Fitting a minibinder to a helical face of ClpS

How can a small protein cover a greasy patch while also satisfying the charges around it? That is the problem posed by this site on the ATP-dependent Clp protease adaptor ClpS from Planctomycetaceae, where valine, isoleucine and tyrosine side chains lie among acidic and basic neighbours. All structures and binding outcomes here come from computation, with none measured.

Target sequence: MIATPDVSEPEAQVRPKHRAEPSKTKPKKQPQYAVIVLNDDLHTYDYVIEALCRVCGHSVVSAYQLAKEVDETGRAIVWTGTLELAELKRDQLRGFGPDTYARQPVEFPLGVVIEPLPA

Starting binder, 90 residues: SEESEKELRQFKRVLTFFLRNRLISIEEGEKLEKEVIANIGNPEKGNEIMIEFLDRQLEKVDDPDNRKEIKELKKLAEEQRDEVVRKRAQ

Folding the sequences together gives this model.
């Protein structure tokens, strides 16, 4: 079971907006997708933190807060962006490898899904 | 480098231990991480930052199991710092 600190945590940081200069016409904002990690009872905090740091570029503290949110609420948004990149992040998280921090290695993949975000 | 990777892995382990056991606040964790990241590329300094942090925690933490783990974490950081210094002198 993943431990829970008492401090309320903010949602995963949405990547700062960086707008390319528009061309001749103002393009519509691309749809955004959330990569979401789902809780299970077997993957350790250490594993989840390492995966989020390495795949999604989170700081250790931010990754801890996300792991805590997964533990407490059942899920957390860990990355947002375009569909193709979201699919890459999902696949990298699912394929991160076995959790060897647990006393019995956890061989099955981390539960990860993608959901569209409102425009 | 191999030394920087060892330092960062140890740092993740230190921070995870303290946050999970509620031995520090999120703000305290962020301050420590900022300090370690500011010295990335200098693993001697990074390990010294961790050693000083762990010593400060030993002044506050009374639980014997937590104290044992903190001492083990400190020993590892000291070994890594000493290895960096030794390799530099060669």
């Amino acid at each position: 079971m993943i431990a829970t600190p008492d401090v309320s945590e903010p949602e995963a940081q949405v990547r700062p907006k960086h707008r390319a200069e528009p061309s001749k016409t103002k393009p519509k904002k691309q749809p955004q997708y959330a990569v979401i990690v789902l809780n299970d009872d077997l993957h350790t905090y250490d594993y989840v933190i390492e995966a989020l740091c390495r795949v999604c570029g989170h700081s250790v503290v931010s990754a801890y807060q996300l792991a805590k949110e997964v533990d407490e609420t059942g899920r957390a948004i860990v990355w947002t962006g375009t569909l193709e990149l979201a699919e890459l992040k999902r696949d990298q998280l699912r394929g991160f490898g076995p959790d060897t921090y647990a006393r019995q290695p956890v061989e099955f993949p981390l539960g990860v899904v993608i959901e569209p975000l409102p425009a | 480098s191999e030394e920087s990777e060892k330092e960062l892995r140890q740092f993740k382990r230190v921070l995870t231990f303290f946050l999970r056991n509620r031995l520090i606040s999120i703000e305290e964790g962020e301050k420590l991480e900022k300090e370690v990241i500011a010295n990335i590329g200098n693993p001697e300094k990074g390990n010294e930052i961790m050693i000083e942090f762990l010593d400060r925690q030993l002044e506050k933490v009374d639980d014997p199991d937590n104290r044992k783990e903190i001492k083990e974490l400190k020993k590892l950081a000291e070994e890594q710092r000493d290895e960096v210094v030794r390799k530099r002198a060669q």

The binder meets the site with its first two helices. Each variant is made from, and compared with, the best design so far, called the reference. Mutations are always in the binder.

Leu19, in helix 1, rests against the target's Tyr64. Is the leucine 19 to methionine variant expected to be the better binder? Prediction: no, far worse. Met19 still meets Tyr64, but the binder's Phe11 loses target Val60 and its Ile26 loses Tyr64. A branched leucine may seat the surrounding residues better than a flexible chain does.

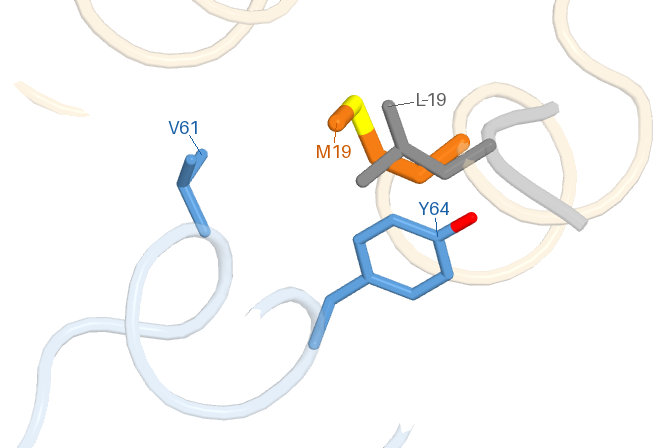
Leucine 19 to methionine beside target Val61 and Tyr64, with the old side chain gray, the new one orange and target residues blue. The close-ups each come from a single predicted structure, whose polar contacts are dashed; the discussion ignores those that don't recur across predictions.

Arg22, in a binder loop, has no steady target contact. Does arginine 22 to alanine bring stronger modelled binding? Prediction: no, it roughly matches the reference. The pose shifts, but alanine finds no partner either, so this side chain seems to contribute little.

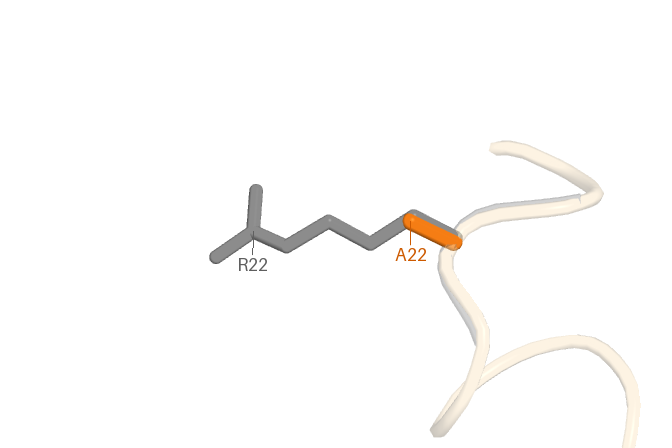
Arginine 22 to alanine, with the old binder laid onto the new pose and no target residue near enough to draw.

Arg20, in helix 1, lies against target Tyr45 and Tyr64. Glu33, in helix 2, touches target Ser59 and Val60 and hydrogen bonds to the backbone of Val60 and Val61. Do arginine 20 to leucine and glutamate 33 to aspartate together weaken the computed interaction? Prediction: yes, greatly. Leu20 keeps both tyrosines, but Asp33 only grazes Ser59. The binder moves, losing packing at its Phe11, Thr16 and Ile26. Aspartate may be too short to reach the backbone, though the pairing leaves the blame uncertain.

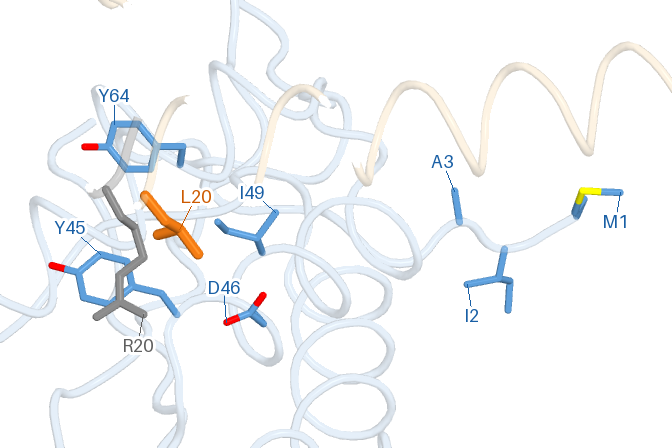
Arginine 20 to leucine near target Tyr45, Asp46, Ile49 and Tyr64.

Arg20 therefore still lies on the two tyrosines. How does arginine 20 to lysine, alone, compare with the reference in expected affinity? Prediction: it outperforms the reference. Lys20 trades the tyrosines for a salt bridge with target Asp46, while the binder's Thr16 gains Asp46 and its Leu19 gains Val61. Lysine probably places its charge better for this acid. The mutation is carried forward.

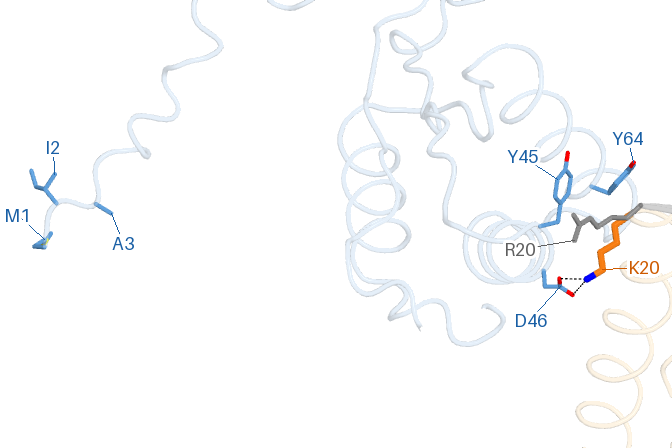
Arginine 20 to lysine near target Tyr45, Asp46 and Tyr64.

The binder's own Gly46, in helix 3, makes no lasting target contact. Is glycine 46 to isoleucine predicted to give a better binder? Prediction: yes, better, and it joins the reference. Ile46 also stays clear of the target, the pose shifts, and the binder's Lys12 loses target Cys53. These contacts do not explain the gain, although replacing glycine could steady the helix.

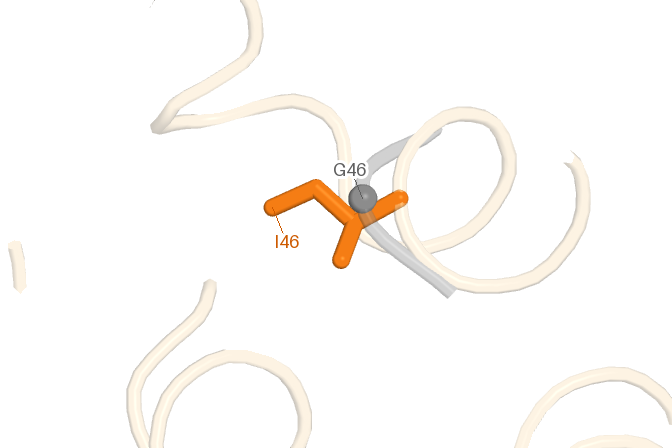
Glycine 46 to isoleucine, with no target residue close enough to show.

Gly29, in helix 2, just brushes target Val61. Does glycine 29 to glutamine strengthen modelled binding? Prediction: no, binding weakens sharply. No reliable pose emerges. Glycine probably leaves room for Val61 that a larger side chain would take away.

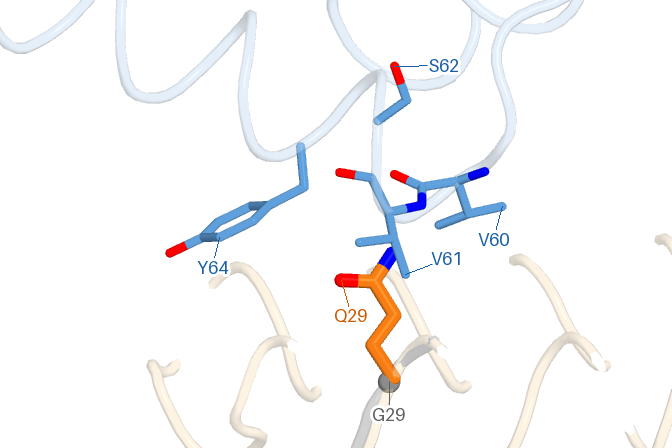
Glycine 29 to glutamine laid onto the earlier pose, near target Val60, Val61, Ser62 and Tyr64.

In helix 1, Arg9 now has no steady partner, and Lys12 touches target Val60. Do arginine 9 to asparagine and lysine 12 to leucine weaken the computed interaction? Prediction: no, it tightens, and both are kept. In a shifted pose, Asn9 hydrogen bonds to target Arg54, and Leu12 packs against target Ile2, Cys53 and Val60. Removing positive charge near Arg54 and adding nonpolar cover could each help, but their shares cannot be separated.

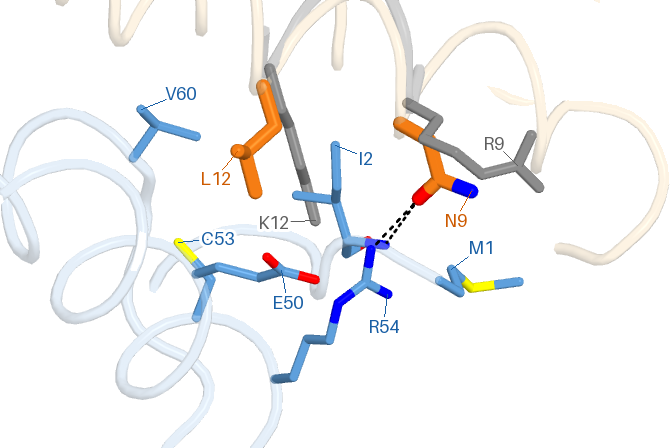
Arginine 9 to asparagine and lysine 12 to leucine near target Ile2, Glu50, Cys53, Arg54 and Val60.

The loop residue Arg22 now sits near a like charge, target Lys68. How does arginine 22 to lysine compare in expected affinity? Prediction: it closely matches the reference, which keeps arginine. Lys22 holds no steady contact, suggesting that the nearby charge costs little.

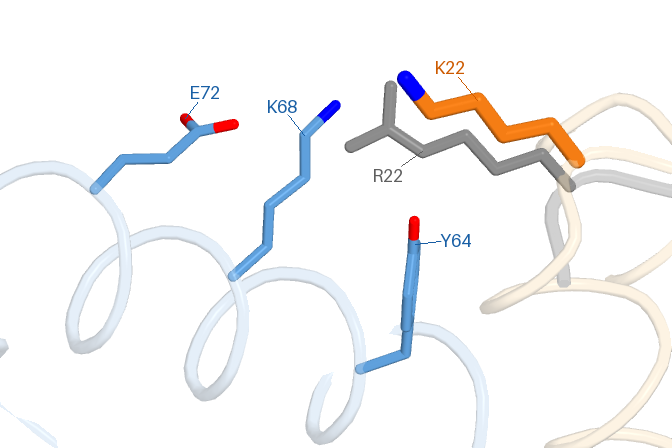
Arginine 22 to lysine near target Tyr64, Lys68 and Glu72.

Glu5, in helix 1, lacks a steady partner, while Glu33 holds the target backbone at Val60 and Val61. Is the variant with glutamate 5 to alanine and glutamate 33 to glutamine predicted to bind better? Prediction: no, far worse. It has no dependable pose. Neutral glutamine may be a poorer partner for backbone NH groups, but neither mutation is isolated here.

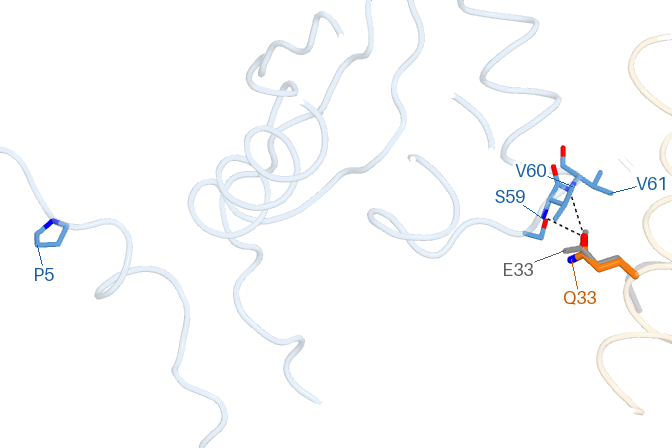
Glutamate 33 to glutamine near target Ser59, Val60 and Val61.

Ser1, at the binder's tip, has no lasting target contact. Does serine 1 to lysine bring stronger computed binding? Prediction: no, it is level with the reference and is not kept. Lys1 is also unpartnered, so its charge probably goes unfelt.

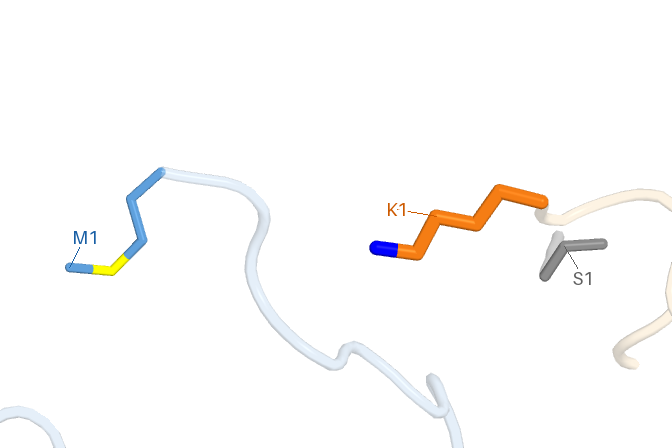
Serine 1 to lysine near target Met1.

Glu33 still lies against target Ser59 and Val60, with its backbone hydrogen bonds. Does glutamate 33 to histidine, alone, weaken the modelled interaction? Prediction: yes, severely. The binder cannot be placed with confidence. Val60 and Val61 begin a target helix, where exposed NH groups suit a carboxylate, and a histidine ring likely cannot fill that role.

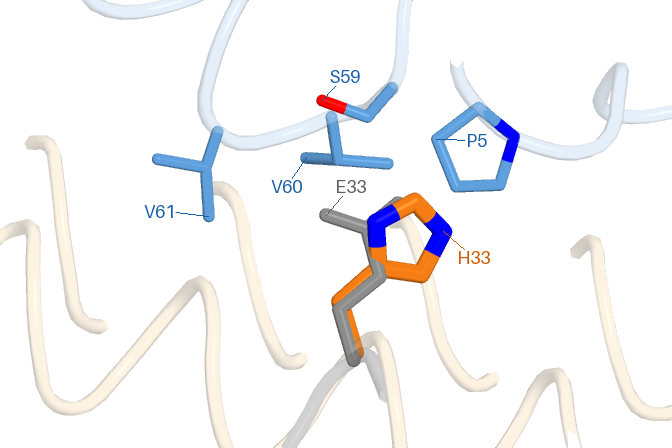
Glutamate 33 to histidine laid onto the earlier pose, near target Ser59, Val60 and Val61.

Asn9 hydrogen bonds to target Arg54. How does asparagine 9 to aspartate compare in expected affinity? Prediction: it is about equal, and asparagine stays. Asp9 forms a salt bridge with Arg54. The cost of pulling charges from water may cancel any advantage over a neutral hydrogen bond.

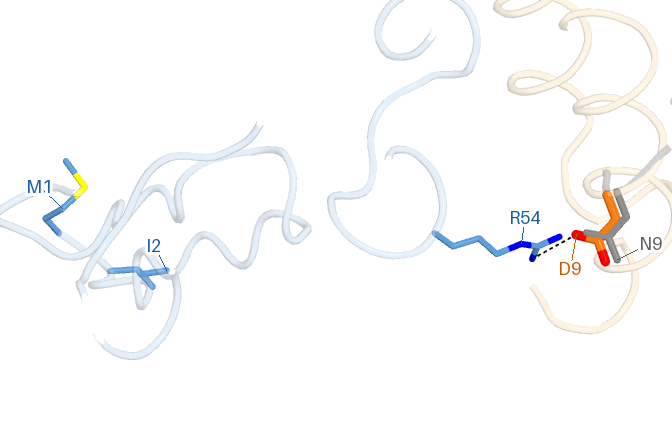
Asparagine 9 to aspartate near target Met1, Ile2 and Arg54.

Glu5 remains unpartnered, whereas Leu19 packs against target Val61 and Tyr64 and makes a backbone hydrogen bond with Tyr64. Are glutamate 5 to tyrosine and leucine 19 to proline predicted to make a better binder? Prediction: no, a far worse one. No trustworthy pose is found. Proline tends to break helices and is the likelier cause, although the tyrosine may contribute.

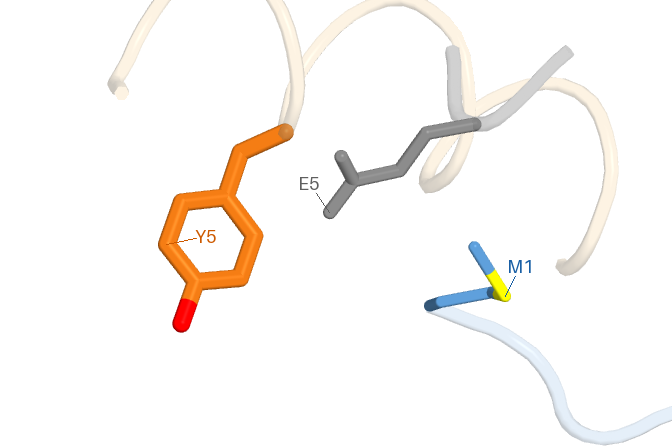
Glutamate 5 to tyrosine laid onto the earlier pose, near target Met1.

Ser1 is still free of steady target contacts. Does serine 1 to aspartate strengthen computed binding? Prediction: no, it matches the reference, and serine stays. Asp1 engages nothing, so this tip seems indifferent to either charge.

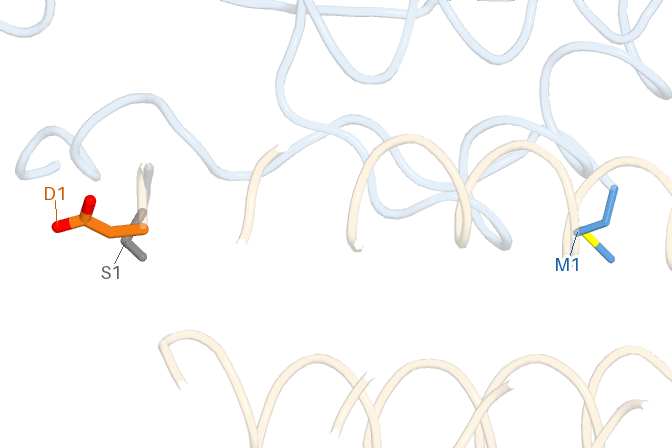
Serine 1 to aspartate near target Met1.

Phe11, in helix 1, no longer has a steady target contact. Does phenylalanine 11 to leucine weaken the modelled interaction? Prediction: no, it tightens, and leucine is carried forward. Leu11 has no steady contact either, but the pose shifts: the binder's Glu5 gains a salt bridge with target Arg54, while its Leu12 loses Cys53. The benefit appears indirect, perhaps because a smaller side chain lets the helix settle differently.

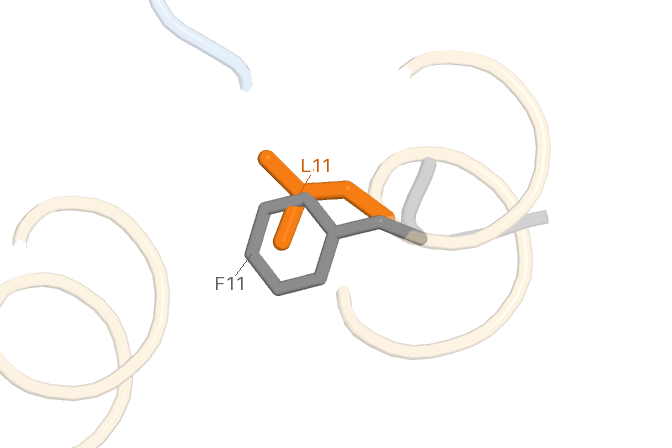
Phenylalanine 11 to leucine, with no target residue within drawing range.

Glu33 continues to hydrogen bond to the target's Val60 and Val61 backbone. How does glutamate 33 to arginine compare in expected affinity? Prediction: it falls far short of the reference. The pose becomes uncertain. A bulky positive group presumably cannot replace an acceptor facing backbone NH groups.

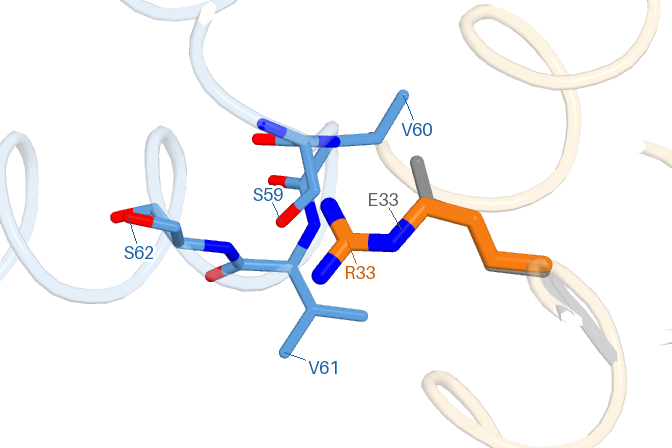
Glutamate 33 to arginine laid onto the earlier pose, near target Ser59, Val60, Val61 and Ser62.

Leu19 still nestles against target Val61 and Tyr64. Is leucine 19 to tyrosine predicted to bind better? Prediction: no, far worse. Tyr19 touches both, but the backbone hydrogen bond disappears and the binder shifts, its Thr16 losing target Ile49 and its Ile26 losing Val61. As with methionine, the shape seems to disturb the packing nearby.

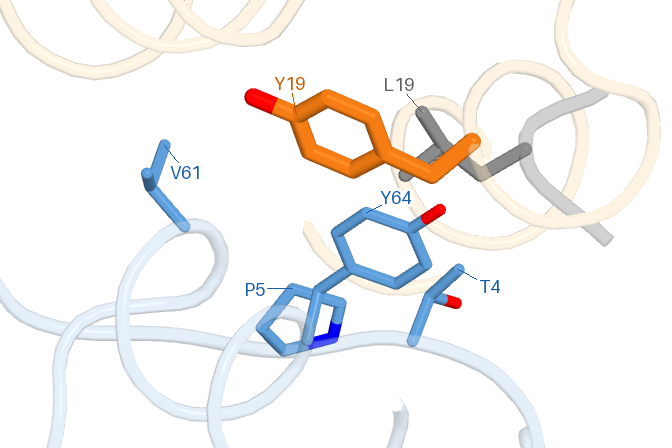
Leucine 19 to tyrosine near target Val61 and Tyr64.

Glu69, in helix 4, makes no steady target contact. Does glutamate 69 to glycine bring stronger modelled binding? Prediction: no, it is comparable and is left behind. The pose moves, but Gly69 touches no target residue steadily, consistent with a position outside the interface.

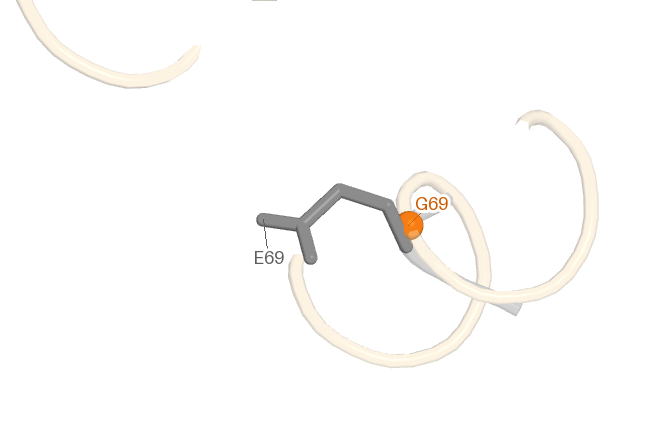
Glutamate 69 to glycine, with no target residue near enough to appear.

Leu19 covers target Val61 and Tyr64, and Glu33 holds the backbone of Val60 and Val61. Do leucine 19 to aspartate and glutamate 33 to leucine weaken the computed interaction? Prediction: yes, greatly. No convincing pose remains. Either a charge on the nonpolar patch or the loss of the hydrogen bond acceptor could be responsible.

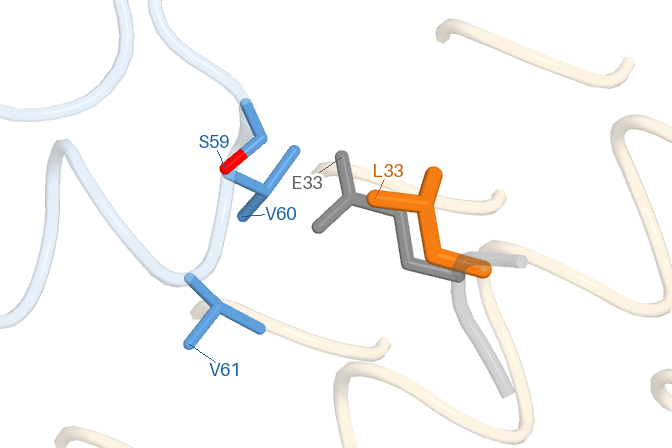
Glutamate 33 to leucine laid onto the earlier pose, near target Ser59, Val60 and Val61.

The best design overall carries Asn9, Leu11, Leu12, Lys20 and Ile46. It is predicted to bind far better than the start, with a confidently modelled interface.

Final sequence: SEESEKELNQLLRVLTFFLKNRLISIEEGEKLEKEVIANIGNPEKINEIMIEFLDRQLEKVDDPDNRKEIKELKKLAEEQRDEVVRKRAQ

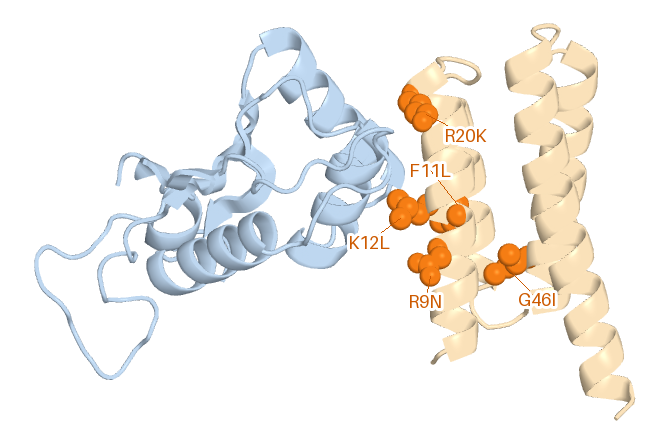
The final complex, with the target pale blue, the binder pale orange and side chains that differ from the start as orange spheres.

For this target, the predictions favor a closely fitted nonpolar centre. The binder's Leu12 and Leu15 cover target Val60, Thr16 meets Ile49, and Leu19 and Ile26 share Val61 and Tyr64. Beside them, they favor glutamate at binder position 33, reaching the Val60 and Val61 backbone. At the edges, they favor lysine at 20 for target Asp46, and asparagine or aspartate at 9 for target Arg54, which also pairs with the binder's Glu5. Leucine at 11 and isoleucine at 46 seem to help indirectly, while binder positions 1, 22 and 69 tolerate the mutations tried. The predictions argue against replacing Glu33, reshaping Leu19 even with another hydrophobic residue, or crowding target Val61 with a large side chain in place of Gly29.